Mutating a minibinder against PTS sugar transporter subunit IIA

The target was PTS sugar transporter subunit IIA from Neobacillus, possibly a single domain of it.

Target sequence: MFSRFKKSPTNSEELFAPVNGDVVEITEVPDVVFSQKMMGDGFGIIPKDGRVLSPVEGKIVQIFPTKHALGIETKSGLELLIHIGLETVTLKGEGYDVIVSEGQSVKVGDPLVNVDLQLLEEHSLEIITPVVITNFADKVKRLHVTTEGTVSAGQAIAIVELN

Starting binder: SKENERRIRNYIEMLKQHMEAFKKDPEIVKILKRLRIALENGAAPEEVIPIAQEALPIIEAKGLSSLYDAVYLMLKFFEKVRREQQ

All structures and changes in binding described here were predicted, and none was measured.

The first variant carried E60F, in the binder's third helix, and was predicted to underperform the starting design, which remained the current lead. Glu60 had rested against the target's Val89, and phenylalanine reached Thr66 and Lys92 as well. The extra contact may not have made up for removing an acid near that lysine. Elsewhere, binder Asn10 lost its hydrogen bond to target Asp138, and binder Glu3 came close to that like charge.

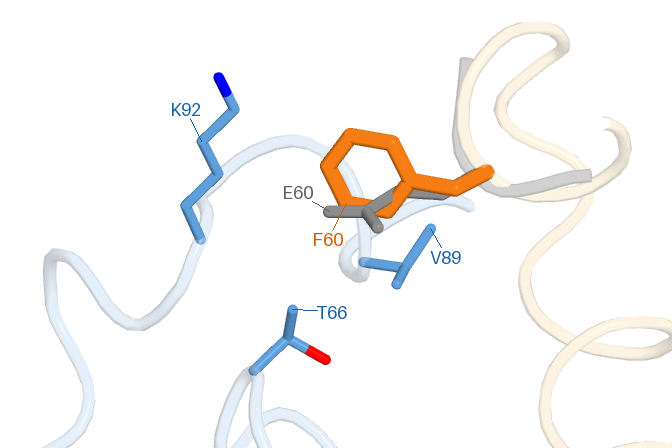
E60F is shown with target Thr66, Val89 and Lys92, the old side chain in gray, the new one in orange and the target's residues in blue. Dashes in these pictures mark polar contacts in a single prediction; only those that persist from model to model count as bonds in the text.

Next came D69Y, in the fourth helix, which greatly worsened predicted binding. Asp69 had hydrogen-bonded to the target's His68 and His83 while lying against Phe64 and Leu81. With tyrosine, the binder could not be placed reliably. A short carboxylate suits a pair of histidines, and a bulky ring probably could neither fit there nor replace those bonds.

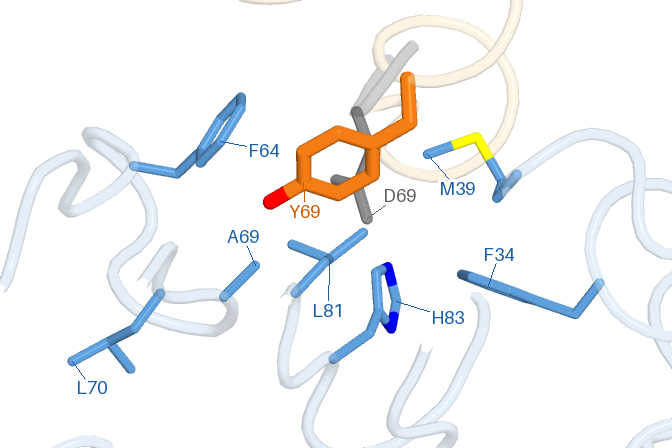
D69Y is shown with target residues including Phe64, Leu81 and His83.

Relative to the current lead, R6K with E60F was predicted to bind worse. In the first helix, Lys6 kept the packing and salt bridge that arginine had made with target Asp138, while Phe60 again met target Thr66, Val89 and Lys92. Since E60F had lost ground alone, it was the likelier cause.

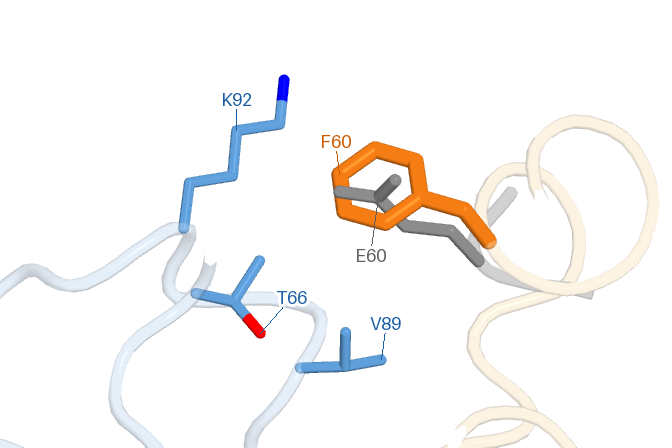
E60F is shown beside target Thr66, Val89 and Lys92.

The variant combining D69N and Y72D fell far below the current lead in predicted binding. No dependable model of the complex emerged. Asparagine removed the charge facing the target's two histidines, and aspartate replaced a fourth-helix ring that had covered target Phe64 and Pro65. Either could have been costly, and this pair did not separate them.

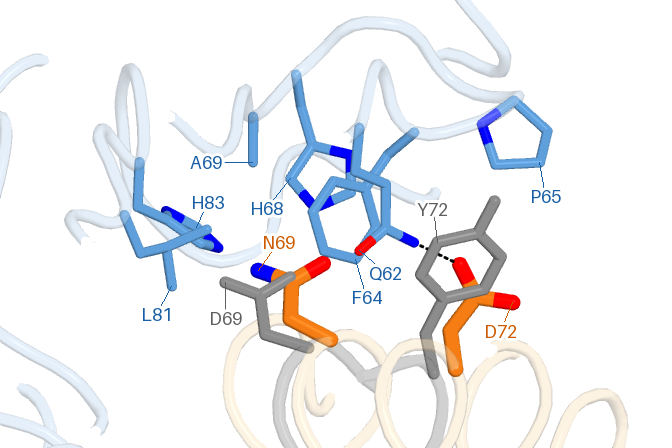
D69N and Y72D are shown with target residues including Phe64, Pro65, His68 and His83.

N10Y, in the first helix, left predicted binding about where it was. Asn10 had hydrogen-bonded to target Asp138, whereas tyrosine found no lasting partner, and binder Arg6 also stopped packing against that aspartate. These contacts apparently contributed little, and the mutation was not kept.

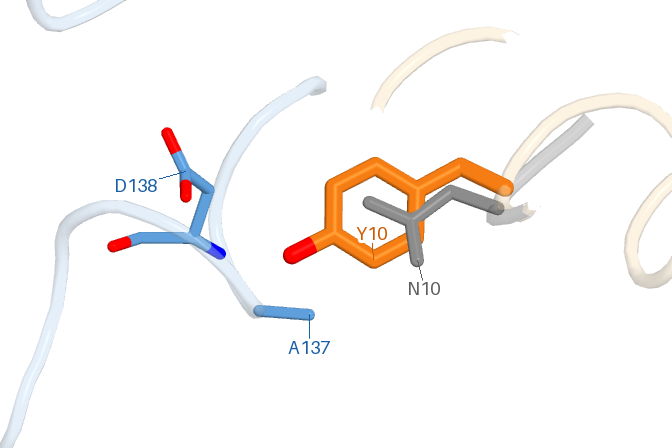
N10Y is shown with target Ala137 and Asp138.

Compared with the current lead, R6K with M14Q, both in the first helix, was predicted to bind better. Lys6 still lay against target Asp138, though without the salt bridge. Met14 had only grazed the target's Met38, but glutamine hydrogen-bonded to its backbone, a plausible gain because an amide can satisfy an exposed peptide group as methionine cannot. Binder Ala21 also picked up target Val32, and binder Asp69 picked up Met39. Neither mutation could be credited alone, and both went forward in the new lead.

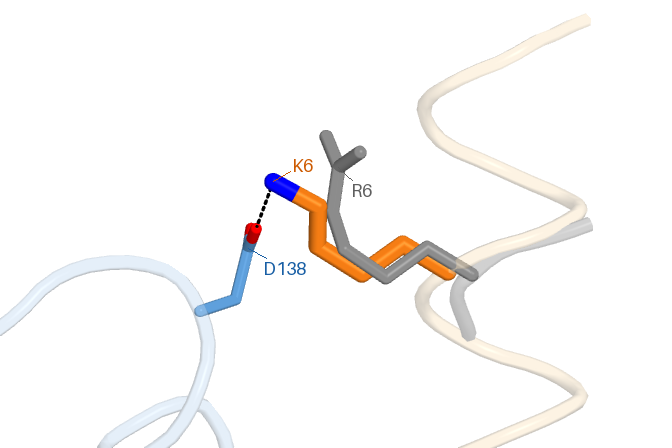
R6K is shown with target Asp138.

The E20K variant matched the current lead in the predictions and was set aside. Neither glutamate nor lysine at this first-helix position held a contact with the target, which probably explains why reversing the charge mattered so little.

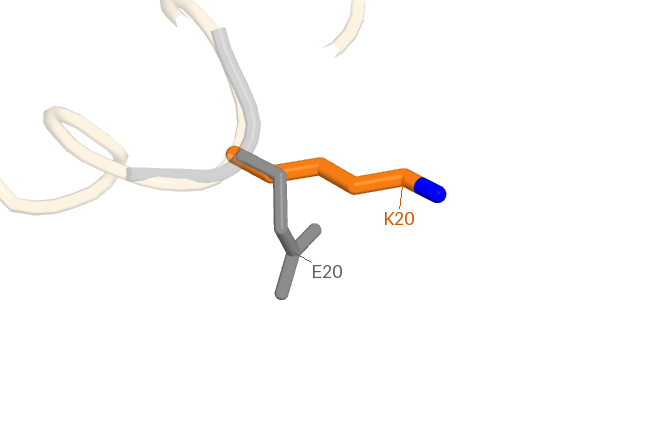
E20K is shown, with no target residue near enough to be drawn.

Q17R, also in the first helix, made no real difference to predicted binding. Arginine preserved glutamine's packing against target Met38 and added a hydrogen bond to the backbone of Gln36. Such a bond may barely repay the cost of fixing a long, flexible side chain, and Gln17 stayed.

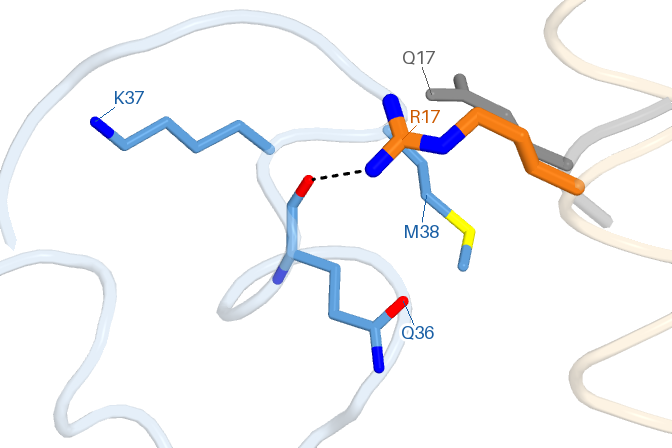
Q17R is shown with target Gln36, Lys37 and Met38.

Against the current lead, Y72I was expected to bind worse. Isoleucine still touched target Phe64 and Pro65, but binder Tyr68 lost contact with Phe64 and binder Leu73 with Gln62. A new salt bridge from binder Lys76 to target Glu102 did not make up the difference. The flat tyrosine ring probably seated this stretch of helix better than a short, branched side chain could.

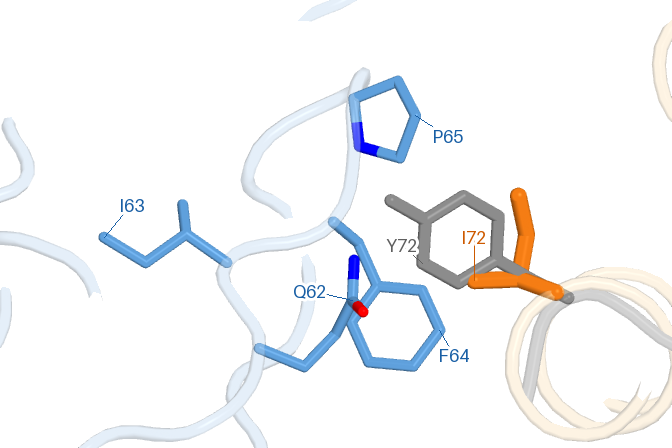
Y72I is shown with target Gln62, Ile63, Phe64 and Pro65.

The variant with L64F, in the binder's loop before the fourth helix, came out level with the current lead in predicted binding. Both side chains only brushed target Val89, so the ring seemingly had little to work with. Binder Tyr72 gained target Gln62, binder Ala21 lost Val32, and the lead was unchanged.

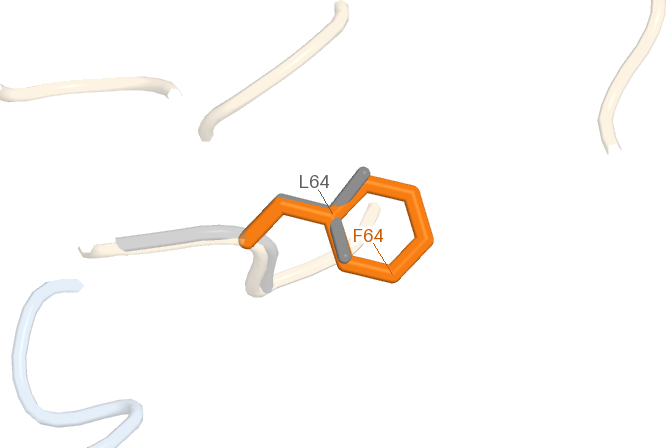
L64F is shown, with no target residue close enough to appear.

L73F, in the fourth helix, weakened predicted binding. Leucine had packed against target Gln62 and Phe64, and phenylalanine extended this to Met39 and Leu81, while binder Asp69 lost its own contact with Met39. The larger ring may have crowded the space beside that aspartate, so touching more residues did not mean a better fit.

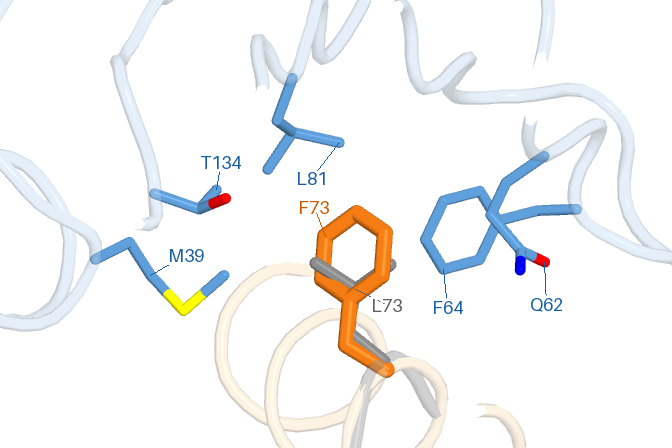
L73F is shown with target Met39, Gln62, Phe64, Leu81 and Thr134.

Relative to the current lead, H18Q with A52L was predicted to bind about the same, and neither was kept. His18, in the first helix, had lain against target Val33 and Met38, whereas glutamine only skimmed Met38. Position 52, in the third helix, stayed clear of the interface with either residue. Unless the mutations offset each other, the histidine was adding little.

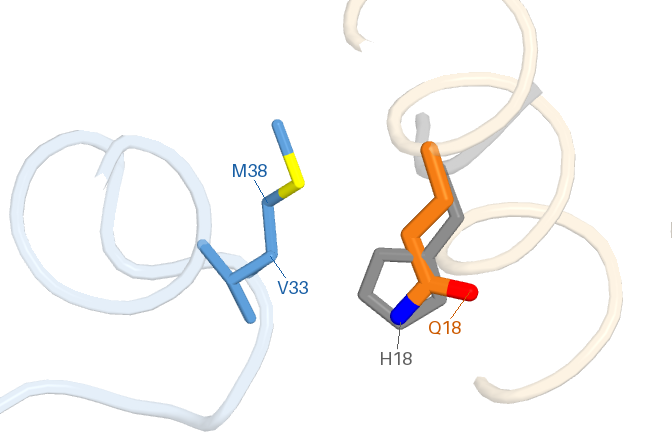
H18Q is shown with target Val33 and Met38.

The fourth-helix pair Y68F and Y72R was predicted to underperform the current lead by a wide margin. Binder Phe68 retained tyrosine's contacts with target Phe64, His68 and Val89. Arg72 still lay on target Phe64 and Pro65 and added a hydrogen bond to Gln62, which binder Leu73 no longer touched. Given Y72I, losing the ring at 72 was a reasonable suspect, but the missing hydroxyl at 68 could also have mattered.

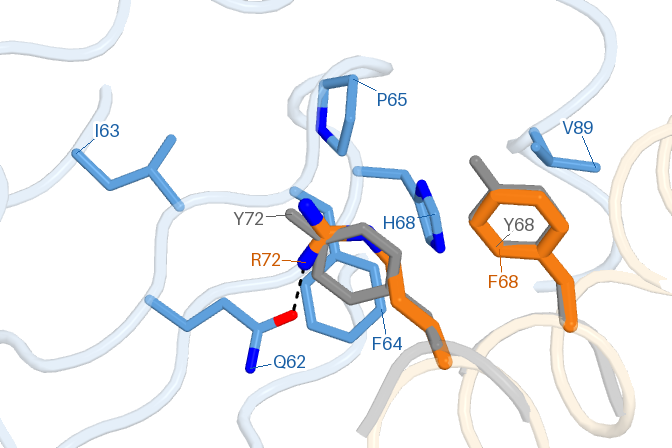
Y68F and Y72R are shown with target residues including Gln62, Phe64, Pro65, His68 and Val89.

K6R with Q53E left predicted binding essentially unchanged and was not adopted. Arginine restored the salt bridge to target Asp138, third-helix position 53 made no stable contact before or after, and binder Ala21 lost target Val32. This suggested that either basic residue would serve at 6, and that the earlier gain owed more to Gln14, although M14Q was never tried alone.

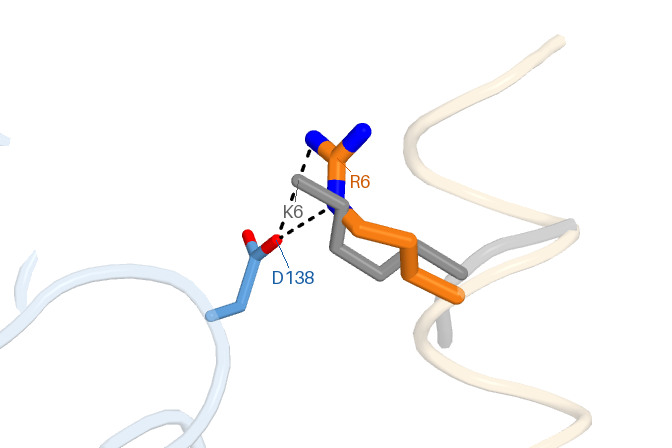
K6R is shown with target Asp138.

Compared with the current lead, N10Q with E60F was expected to bind worse. Asn10 had been only lightly touching target Ala137 and Asp138, and glutamine made no persistent contact. In this lead, Glu60 packed against target Val89 and formed a salt bridge with Lys92. Both were lost as the binder took a different pose, with Phe60 among target Met39, Gln62, Phe64, Gly71, Leu81 and Thr134 and hydrogen-bonding through its backbone to Gln62. The ring may have competed for the surface that the fourth helix had occupied.

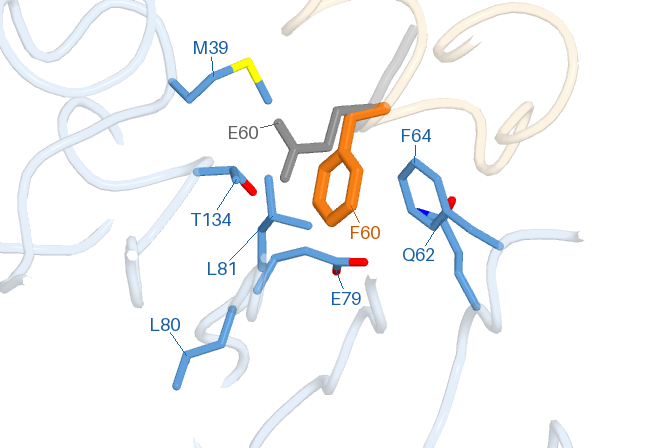
E60F is shown with the old binder laid onto the new pose, beside target residues including Met39, Gln62, Phe64 and Leu81.

The H18L variant was predicted to outperform the current lead and replaced it. Leucine kept histidine's contact with target Val33 but gave up Met38, while binder Ala21 lost Val32 and binder Asp69 lost Met39. The contacts alone did not explain the gain. Leucine may simply suit a nonpolar valine better than histidine or glutamine does, and it also favors a helix.

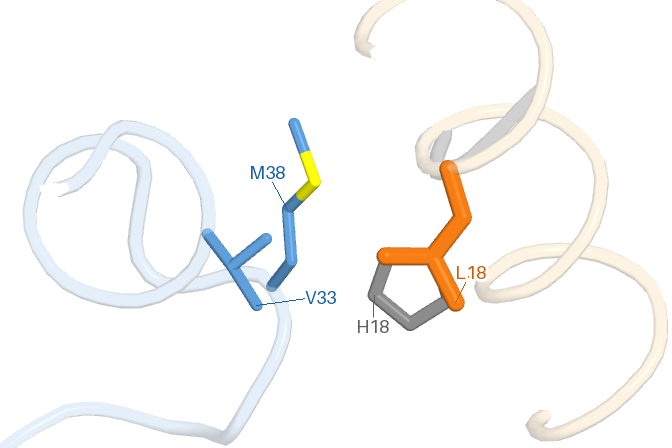
H18L is shown with target Val33 and Met38.

The best design overall therefore carried R6K, M14Q and H18L. It was predicted to bind far better than the starting design, with a confidently modelled interface.

Final binder: SKENEKRIRNYIEQLKQLMEAFKKDPEIVKILKRLRIALENGAAPEEVIPIAQEALPIIEAKGLSSLYDAVYLMLKFFEKVRREQQ

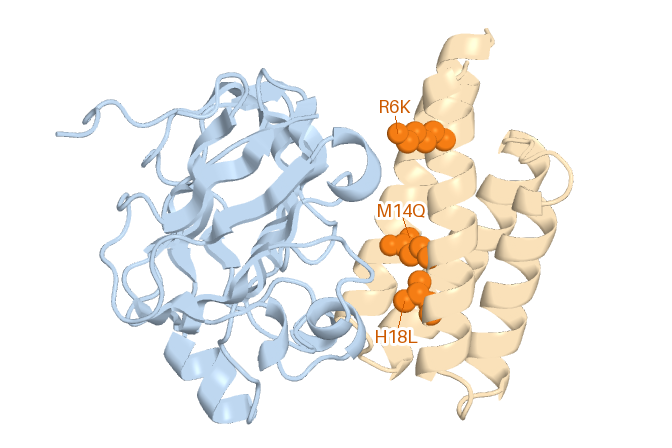
The whole final complex is shown with the target in pale blue, the binder in pale orange and the side chains that differ from the start as orange spheres.

The predictions favored leaving the binder's fourth helix intact. It needed a short acid at 69 facing target His68 and His83, tyrosine at 72 over Phe64 and Pro65, and leucine rather than phenylalanine at 73. Binder Tyr68 packed alongside them, while Ser65 hydrogen-bonded to the backbone of target Thr88 and Val89, and Ser66 to Asp31, though neither serine was varied. At binder position 60, glutamate near target Lys92 was preferred.

Along the first helix, the predictions favored leucine at 18 against target Val33 and, less certainly, glutamine at 14 reaching the backbone of Met38. Binder positions 6, 10, 17, 20 and 64 tolerated change without clear benefit. The mutations to avoid were bulky rings at binder positions 60, 69 and 73 and the loss of the ring at 72, since extra contacts did not make up for a poorer predicted fit.